Side-chain swaps in a minibinder against a bacterial probable zinc-binding domain-containing protein

The target is a probable zinc-binding domain-containing protein from bacteria.

Target sequence, possibly one domain of the protein: MSNKRKSRFRNYVKHPRYGDKPVYSGLEVAIEDILSSHWSYKRESIFPESAVKADISKQNYSMFPRQYYVDIEKVCTQCGRWFLFYAQEQKYWYEELQFYIDADCIKCIECRKSDQAVKAMILRYEVLVKKADKNEEEKNELKNIALELFKQGYIKNVNKIGGHC

Starting minibinder sequence: SPEEAFERDVAYYVGFARGILENKGKEEVRRFLRFAKAYPGEGVRRRLRDRVVRIVERILAAA

Backbone model:
Amino acid sequence: MSNKRKSRFRNYVKHPRYGDKPVYSGLEVAIEDILSSHWSYKRESIFPESAVKADISKQNYSMFPRQYYVDIEKVCTQCGRWFLFYAQEQKYWYEELQFYIDADCIKCIECRKSDQAVKAMILRYEVLVKKADKNEEEKNELKNIALELFKQGYIKNVNKIGGHC
Amino acid sequence: SPEEAFERDVAYYVGFARGILENKGKEEVRRFLRFAKAYPGEGVRRRLRDRVVRIVERILAAA
């Protein structure tokens, strides 16, 4: 008997590429074959109709390759919303970028983008703060970054914003 | 070095299995072992599997 239906989908964070629902692959794979393909797959968390065949020869693994990728339902550790780690996203991570096969996606796409943006702002802030001869655009950029970092709680003293402009 | 990377991988998977034992119990460690044995691997990967399986089986037996 196939597990062709979960009783309902959750409200998933929208992914700009894959949407907010599981993505059917057109490949018919028995759920038992998917569950037996990697120890981390749990029946209640996967969408079997999304399964794509993996290319193990491209994977960066030590003991446990993934024979299939499948859309996996998760809770974001940062914002608490439900999201999907898509099979095609996994294929890109593990076959093209060659992240270790046990690397886990623990944050939704919105929180992942926020983290990258904050890191970029912190790095740019540090460069601008140390630069002796800033032009007007750089002074305004420093002010705007500092205000955004203050709003997000990354700097505590607004006086640094005024002192660098 | 390759030797340091191998020992790091051994420690990682042995530690992972100990965590399973502490948080989920012996049956889930047996499931981990079944997956480790199901994909035979080649060369260095086979050596890693054999090493981890041997250590984890001893841990399971002692628990």
């Amino acid at each position: 008997m196939s597990n062709k239906r979960k009783s309902r989908f959750r409200n998933y964070v929208k992914h700009p590429r894959y949407g907010d629902k599981p993505v059917y692959s057109g490949l018919e794979v028995a759920i038992e074959d998917i569950l037996s393909s990697h120890w981390s797959y749990k029946r209640e968390s996967i969408f079997p109709e999304s399964a794509v065949k993996a290319d193990i020869s491209k994977q960066n693994y030590s003991m446990f390759p993934r024979q299939y990728y499948v859309d996996i339902e998760k809770v974001c550790t940062q914002c608490g919303r439900w999201f999907l780690f898509y099979a095609q996203e996994q294929k890109y991570w593990y076959e093209e970028l060659q992240f270790y096969i046990d690397a886990d996606c623990i944050k939704c796409i919105e929180c992942r983008k926020s983290d990258q943006a904050v890191k970029a702002m912190i790095l740019r802030y540090e460069v601008l703060v140390k630069k002796a001869d800033k032009n007007e655009e750089e002074k305004n950029e420093l002010k705007n970054i500092a205000l955004e970092l203050f709003k997000q709680g990354y700097i505590k003293n607004v006086n640094k914003i005024g002192g660098h402009c | 070095s390759p030797e340091e990377a191998f020992e790091r991988d051994v420690a990682y998977y042995v530690g992972f299995a100990r965590g399973i034992l502490e948080n989920k119990g012996k049956e889930e460690v047996r499931r981990f072992l079944r997956f480790a044995k199901a994909y035979p691997g080649e060369g260095v990967r086979r050596r890693l599997r054999d090493r981890v399986v041997r250590i984890v089986e001893r841990i399971l037996a002692a628990a």

All structures here are computed models of the binder with its target, and every binding outcome is a prediction drawn from them, not a measurement.

Trial 1 makes the swap Arg31Asp in helix 2 of the binder, and predicted binding is essentially unchanged. The arginine hydrogen bonds to the backbone of target Trp39. With aspartate the model cannot place the binder reliably, so the contacts do not explain why reversing the charge costs so little. The starting design remains the parent, meaning the best design so far, on which the next trial is built.

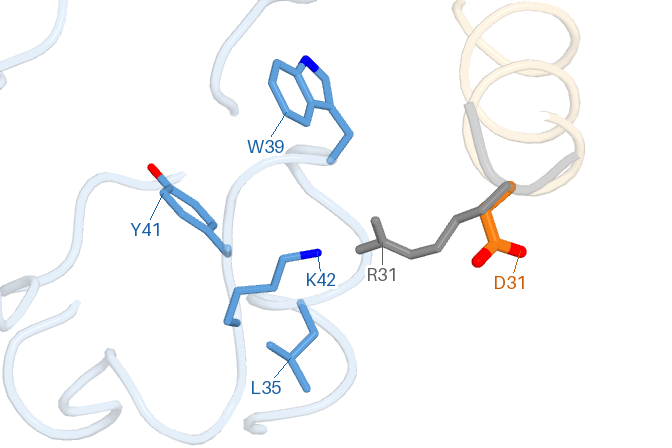
Arg31Asp near target Trp39 and Tyr41, with the old side chain in gray, the new one in orange and target residues in blue. The close-ups each come from a single predicted structure, whose polar contacts are dashed; the text counts only contacts that most of the models share.

Trial 2 puts Gly41Arg into the loop between helices 2 and 3, and it scores above the parent. Glycine has no consistent contact with the target, whereas arginine reaches the backbone of target Met63 and forms a hydrogen bond. A long side chain tipped with donors suits an exposed carbonyl, and this added link probably explains the gain. Arg41 is carried forward.

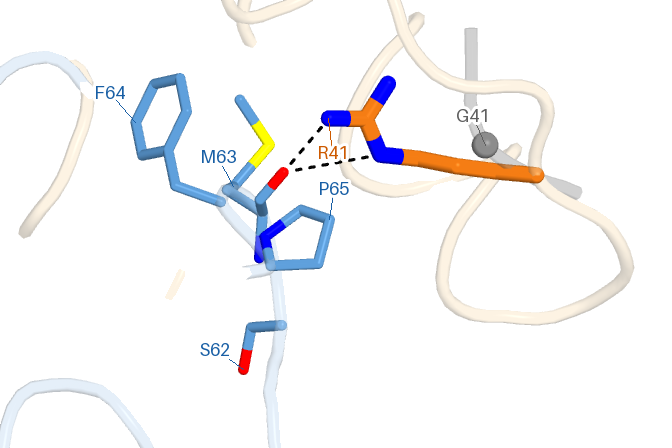
Gly41Arg beside target Ser62, Met63, Phe64 and Pro65.

In trial 3, Leu48Arg in helix 3 is predicted to impair binding. The leucine rests against target Ser62 and Met63, while the variant has no well-defined binding mode. Methionine makes a good nonpolar partner for leucine, and a charge there would likely lose water with little in return. Leu48 stays.

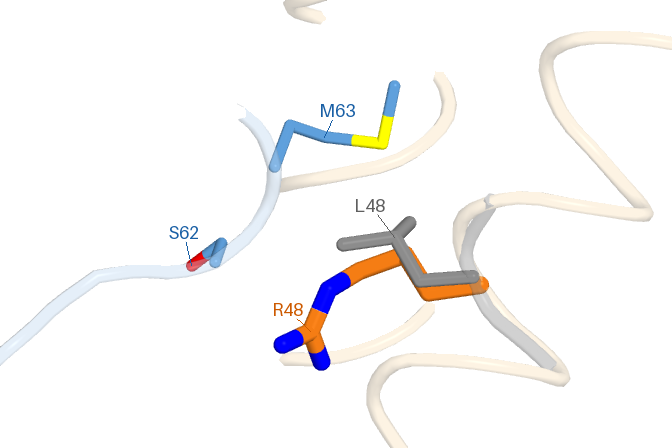
Leu48Arg with target Ser62 and Met63.

Trial 4 combines Phe35Asn in helix 2, Arg41Gly in the loop and Arg45Leu in helix 3, for a large predicted loss. In the parent, Phe35 covers target Ser36 through Trp39 as well as Phe64, Arg41 bonds to the target Met63 backbone, and Arg45 lies against target Tyr61 and bonds to its backbone. The variant's placement is uncertain, but neither glycine nor leucine has a side chain that could supply those bonds. The loss cannot be divided among the swaps, and the parent stands.

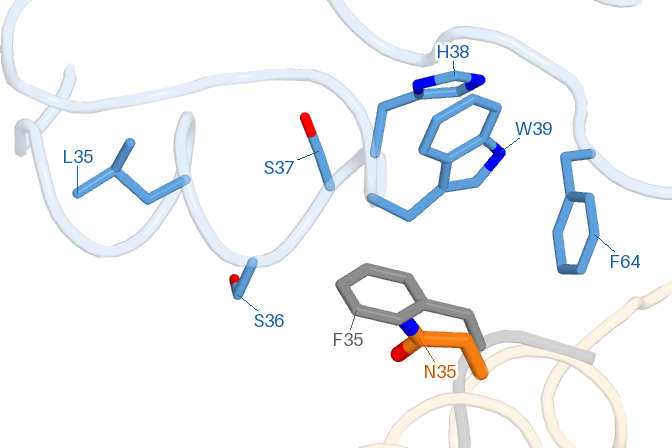
Phe35Asn with target Ser36, His38, Trp39 and Phe64.

Trial 5 is Tyr13Phe in helix 1, which scores about level with the parent. Removing the hydroxyl gives up a hydrogen bond to target Tyr100 and the contact with Ser62, but the ring still meets target Met63 and Phe64. This suggests that nonpolar packing does most of the work here in this parent. Tyr13 is retained.

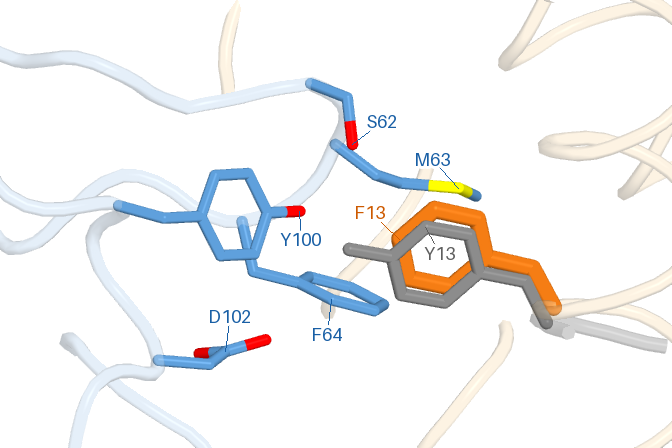
Tyr13Phe among target Ser62, Met63, Phe64, Tyr100 and Asp102.

With Arg31Glu, Arg41Phe and Arg45Glu in trial 6, predicted binding is sharply reduced. The parent's arginines meet target Trp39, Met63 and Tyr61 respectively, the latter two through backbone hydrogen bonds. No dependable complex emerges for the variant. Phenylalanine and glutamate cannot donate to a backbone carbonyl, which is a plausible reason for the combined loss. None of the swaps is kept.

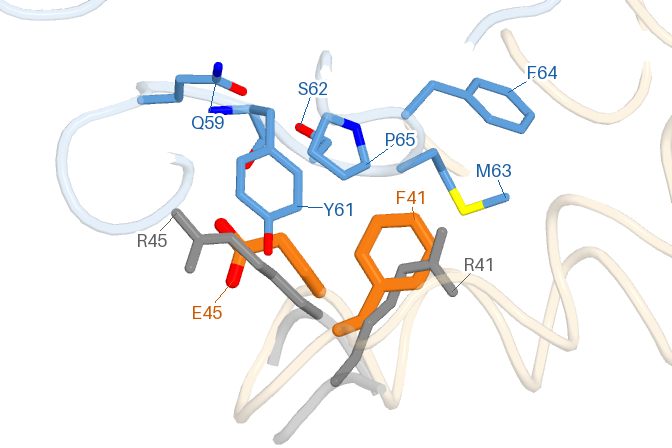
Arg41Phe and Arg45Glu along target Tyr61 through Pro65.

Trial 7 makes Arg45Met alone, and it scores below the parent. Methionine is long and flexible like arginine, but lacks the polar tip that bonds to the backbone of target Tyr61. Although the new contacts are unresolved, the result suggests that a greasy chain beside the tyrosine ring is not enough. Arg45 stays.

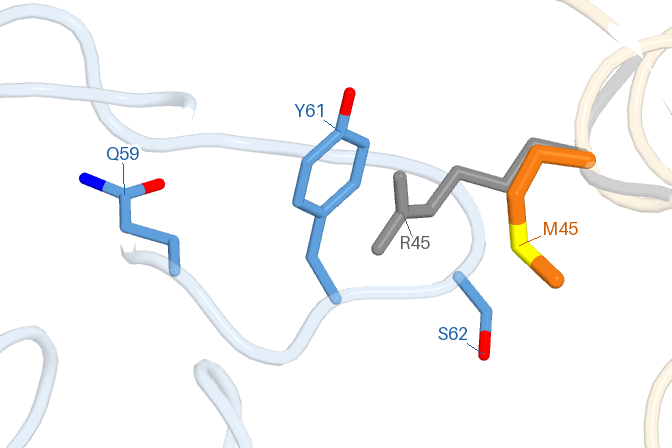
Arg45Met near target Gln59, Tyr61 and Ser62.

Trial 8 brings together Arg31Tyr, Tyr39Phe and Arg45Met, and is strongly disfavored by the calculation. Binder Tyr39 sits in the loop against target Ile56 and Pro65, while Arg31 and Arg45 meet target Trp39 and Tyr61. The drop exceeds that of Arg45Met alone, so one or both of the other swaps probably add to it. Without a trustworthy model of the variant there is no telling which, and the set is dropped.

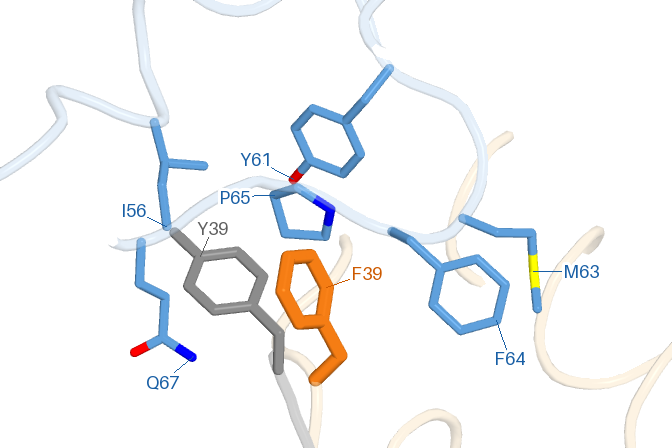
Tyr39Phe with target Ile56, Tyr61 and Pro65.

In trial 9, Arg31Gly and Phe32Ala in helix 2 join Arg49Val in helix 3, giving a predicted loss. The first two remove side chains that lie against target Trp39 and Phe64, while Arg49 only grazes target Met63. The variant does not settle into a clear position. Lost aromatic packing and a helix loosened by glycine are both reasonable suspects. The parent is unchanged.

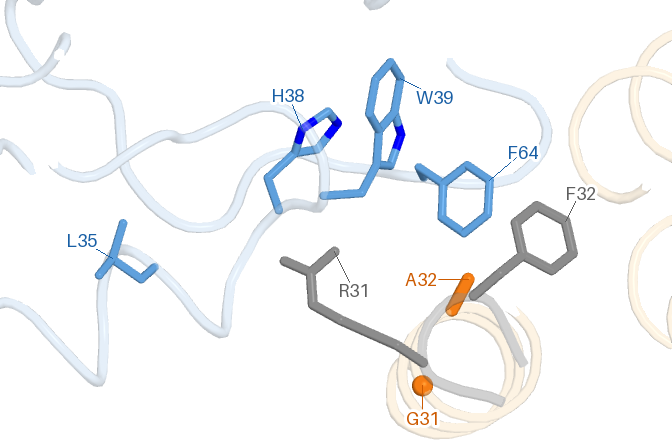
Arg31Gly and Phe32Ala near target Trp39 and Phe64.

Trial 10 combines Lys24Arg in helix 1 with Arg31Lys and Phe35Asn, and predicted binding is greatly improved. Lys24 has no lasting contact, whereas Arg24 lies along target Lys42 despite their shared charge. Lys31 keeps the contact that arginine has with target Trp39 and adds hydrogen bonds to the backbone of target Leu35, His38 and Tyr41. Asn35 still touches target His38, Trp39 and Phe64, and unlike the phenyl ring it bonds to the backbone of target Ser36 and Trp39. Binder Phe32 also gains contact with that tryptophan.

This stretch of the target seems to offer backbone groups in need of partners, which would suit lysine's compact ammonium group and asparagine's amide. The gain belongs to the set as a whole, and all three swaps enter the parent. Phe35Asn also appears in trial 4, so a losing combination does not rule out each of its members.

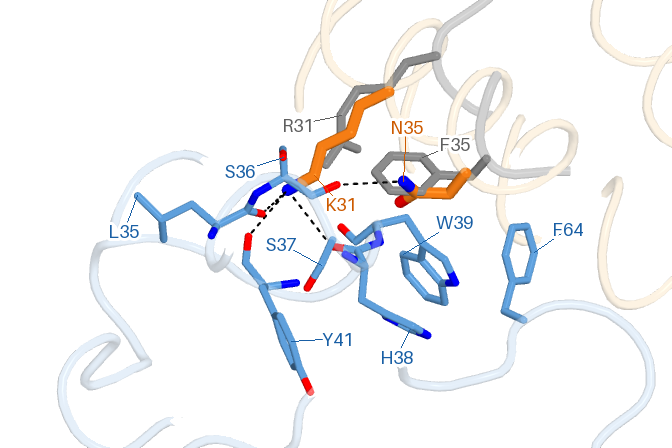
Phe35Asn and Arg31Lys with target Leu35, Ser36, His38, Trp39 and Tyr41.

Trial 11 applies Tyr13Lys, Lys31Glu and Asn35Leu, and scores far below the new parent. There, Tyr13 nestles against target Ser62, Met63 and Phe64 and hydrogen bonds to Tyr100 and Asp102. Lysine has no ring to offer, and glutamate and leucine cannot donate the bonds that Lys31 and Asn35 make around target Trp39. Any of these could matter, as the variant's geometry is uncertain. All are discarded.

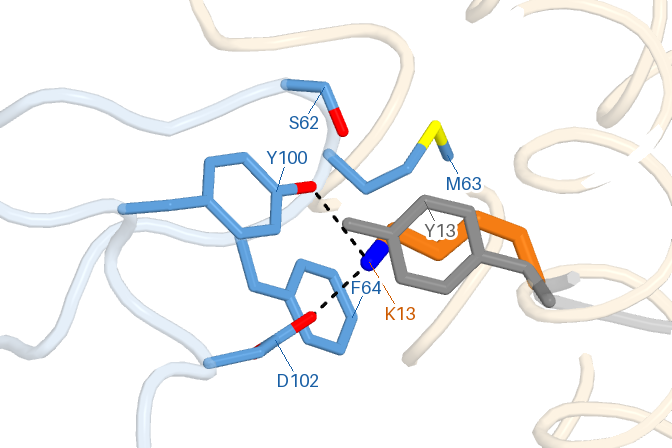
Tyr13Lys among target Met63, Phe64, Tyr100 and Asp102.

Trial 12, Arg49Ile, brings a large predicted loss. Isoleucine makes fuller contact with target Met63 than the arginine's glancing touch, while binder Asn35 loses its packing against target Trp39. These small shifts do not account for the size of the drop, but they show that extra nonpolar contact is no guarantee of a better prediction. Arg49 stays.

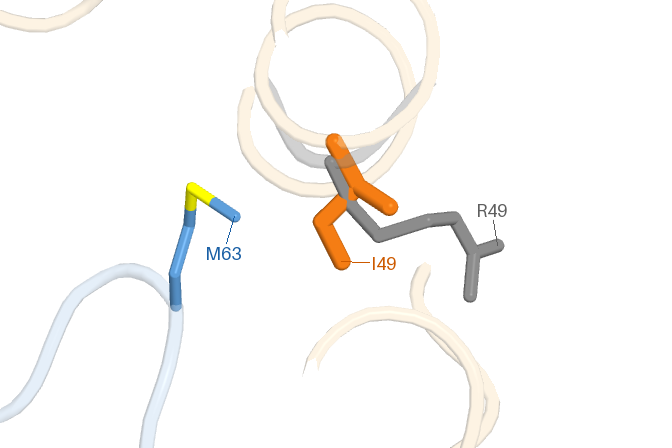
Arg49Ile beside target Met63.

In trial 13, Tyr13Met, Asn35Met and Arg45Trp are predicted to impair binding severely. They remove the hydroxyl that bonds to target Tyr100 and Asp102, the amide that bonds to target Ser36 and Trp39, and the guanidinium that bonds to target Tyr61. The model finds no convincing arrangement, presumably because largely hydrophobic side chains are poor substitutes for these directional links. The parent carries on.

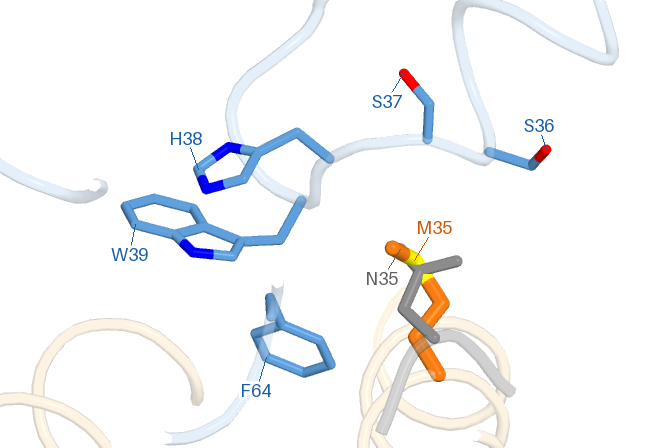
Asn35Met with target Ser36, His38, Trp39 and Phe64.

Trial 14 makes Tyr13Leu, Arg24Gln and Asn35Phe, and predicted binding is much reduced. Leucine lacks the ring that meets target Met63 and Phe64, glutamine shortens the side chain beside target Lys42, and phenylalanine cannot bond to the backbone of target Ser36 or Trp39. The variant cannot be positioned with confidence. The result is consistent with a useful role for Asn35 without isolating it, and nothing is kept.

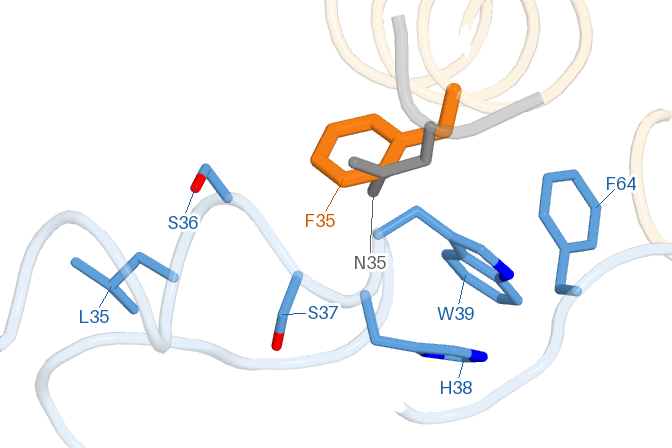
Asn35Phe near target Leu35 through Trp39 and Phe64.

Trial 15 is the single reversion Arg24Lys, which the calculation strongly disfavors. Lysine remains near the positive charge of target Lys42 but no longer packs against it, and binder Lys31 loses its bond to the target His38 backbone. Arginine's flat, delocalized head may tolerate a neighboring cation better. This isolates Arg24 as important to the trial 10 design, and it stays.

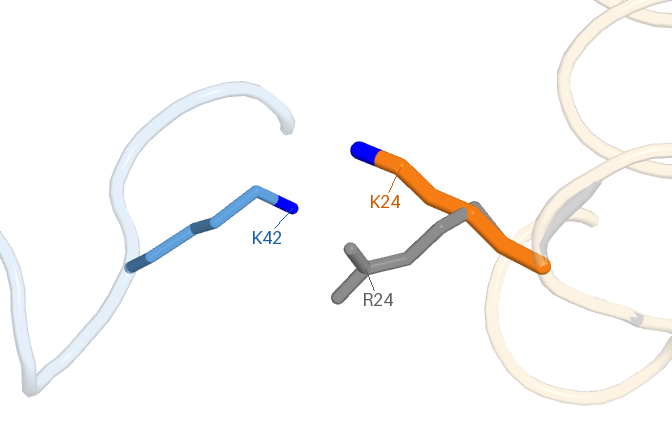
Arg24Lys beside target Lys42.

Trial 16 tries Arg49Gln, and it scores below the parent. Both side chains merely brush target Met63, while binder Leu48 shifts from target Ser62 to Met63. The contacts offer little explanation. Since isoleucine and glutamine both lose ground, Arg49 may contribute through its charge or by supporting the binder's own structure. It is retained.

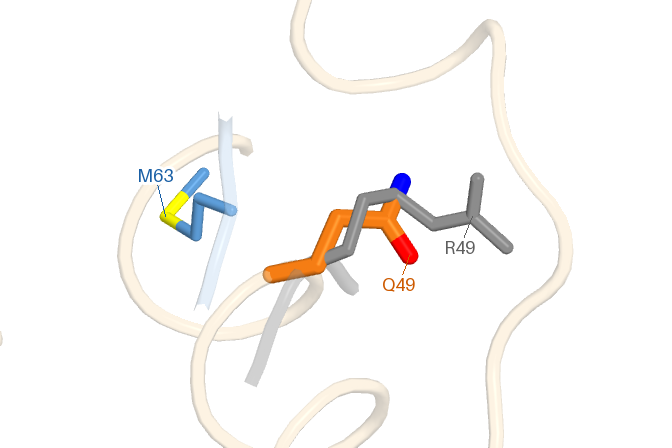
Arg49Gln beside target Met63.

In trial 17, Phe32Trp gives a large predicted loss. Either ring contacts target Trp39 and Phe64, so the differences lie elsewhere. Binder Asn35 gains a bond to the target Ser37 backbone, but Lys31 loses its bonds to target Leu35 and His38, and Arg24 no longer rests on target Lys42. The bulkier indole probably nudges the binder out of register with these partners. Phe32 stays.

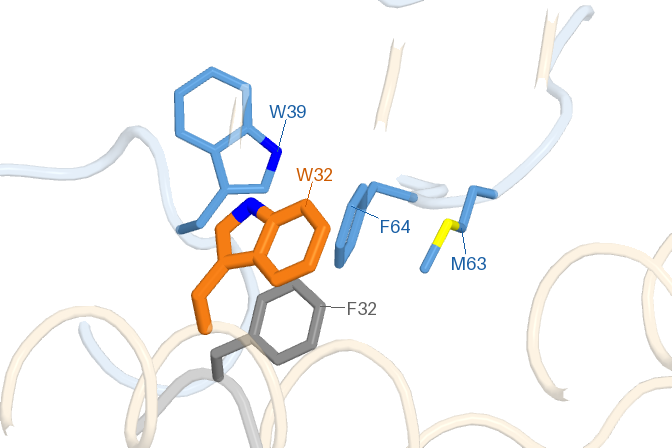
Phe32Trp with target Trp39, Met63 and Phe64.

Trial 18 makes Phe16Leu in helix 1, which is predicted to improve binding. Leucine lies against target Trp39 just as phenylalanine does, and binder Asn35 gives up its packing against that tryptophan while keeping its hydrogen bonds. The smaller side chain may fit around the indole more comfortably, although the contacts alone do not explain the gain. Leu16 joins the parent.

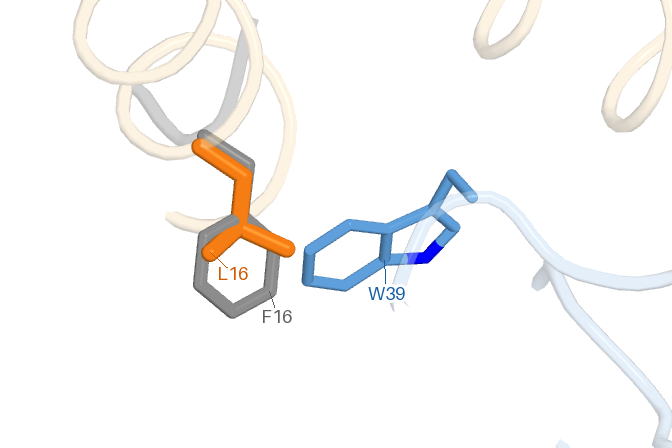
Phe16Leu beside target Trp39.

Trial 19 combines Arg24Lys, Arg41Gly and Arg45Leu, and scores far below the parent. In this parent, Arg24 both touches target Lys42 and forms a salt bridge with target Glu44, whereas lysine keeps only the like-charge proximity to Lys42. Gly41 loses the bond and packing with target Met63, and Leu45 touches target Ser62 instead of holding Tyr61. Earlier single swaps favor arginine at each position, so all three may contribute. None is adopted.

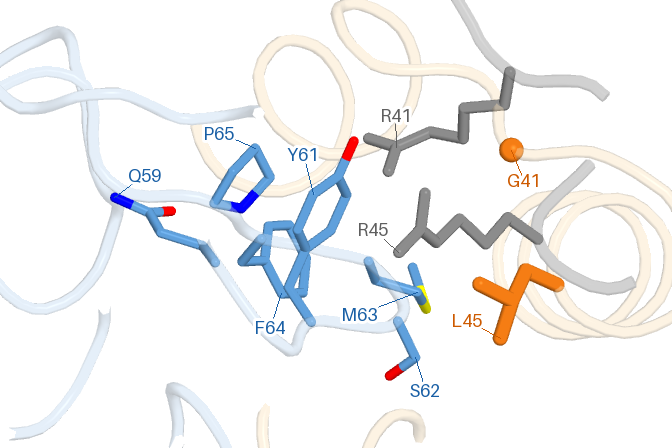
Arg45Leu and Arg41Gly along target Tyr61 through Pro65.

The best design overall comes from trial 18 and carries Phe16Leu, Lys24Arg, Arg31Lys, Phe35Asn and Gly41Arg. Its predicted binding is greatly improved over the start, and its interface is modeled with confidence.

Final sequence: SPEEAFERDVAYYVGLARGILENRGKEEVRKFLRNAKAYPREGVRRRLRDRVVRIVERILAAA

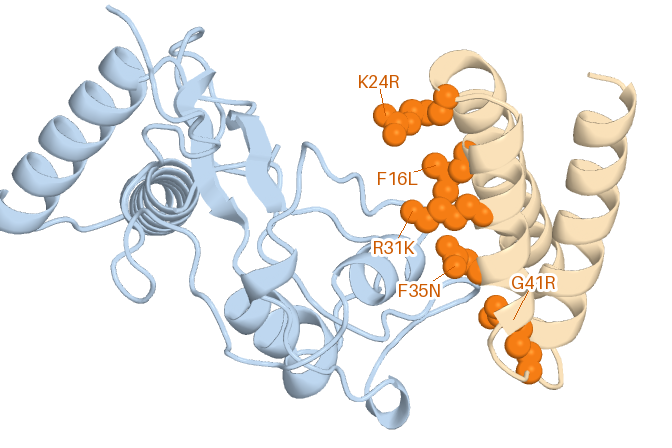
The whole final complex, with the target in pale blue, the binder in pale orange and side chains that differ from the start as orange spheres.

Against this target, the predictions favor a closely fitted nonpolar center. Binder Leu16, Ile20 and Phe32 gather around target Trp39, while Tyr13, Phe32 and Ala36 meet target Phe64, and Leu48 and Val52 cover target Met63. Moderate size appears best, with leucine preferred to phenylalanine at binder position 16 and phenylalanine to tryptophan at 32. Position 13 accepts tyrosine or phenylalanine in the one background tested, and binder Tyr39 extends the contact to target Ile56 and Pro65.

Around that center, the predictions favor hydrogen bond donors facing the target's backbone. Arg41 and Arg45 serve target Met63 and Tyr61, and Lys31 and Asn35 serve the stretch from target Leu35 to Tyr41, though the evidence for that pair comes only from combined swaps. Arginine is also preferred at 24, beside target Lys42 and Glu44, and at 49, for less obvious reasons. The calculations argue against replacing those donors with nonpolar or acidic groups, putting arginine at 48, enlarging 32, or assuming that lysine can stand in for arginine.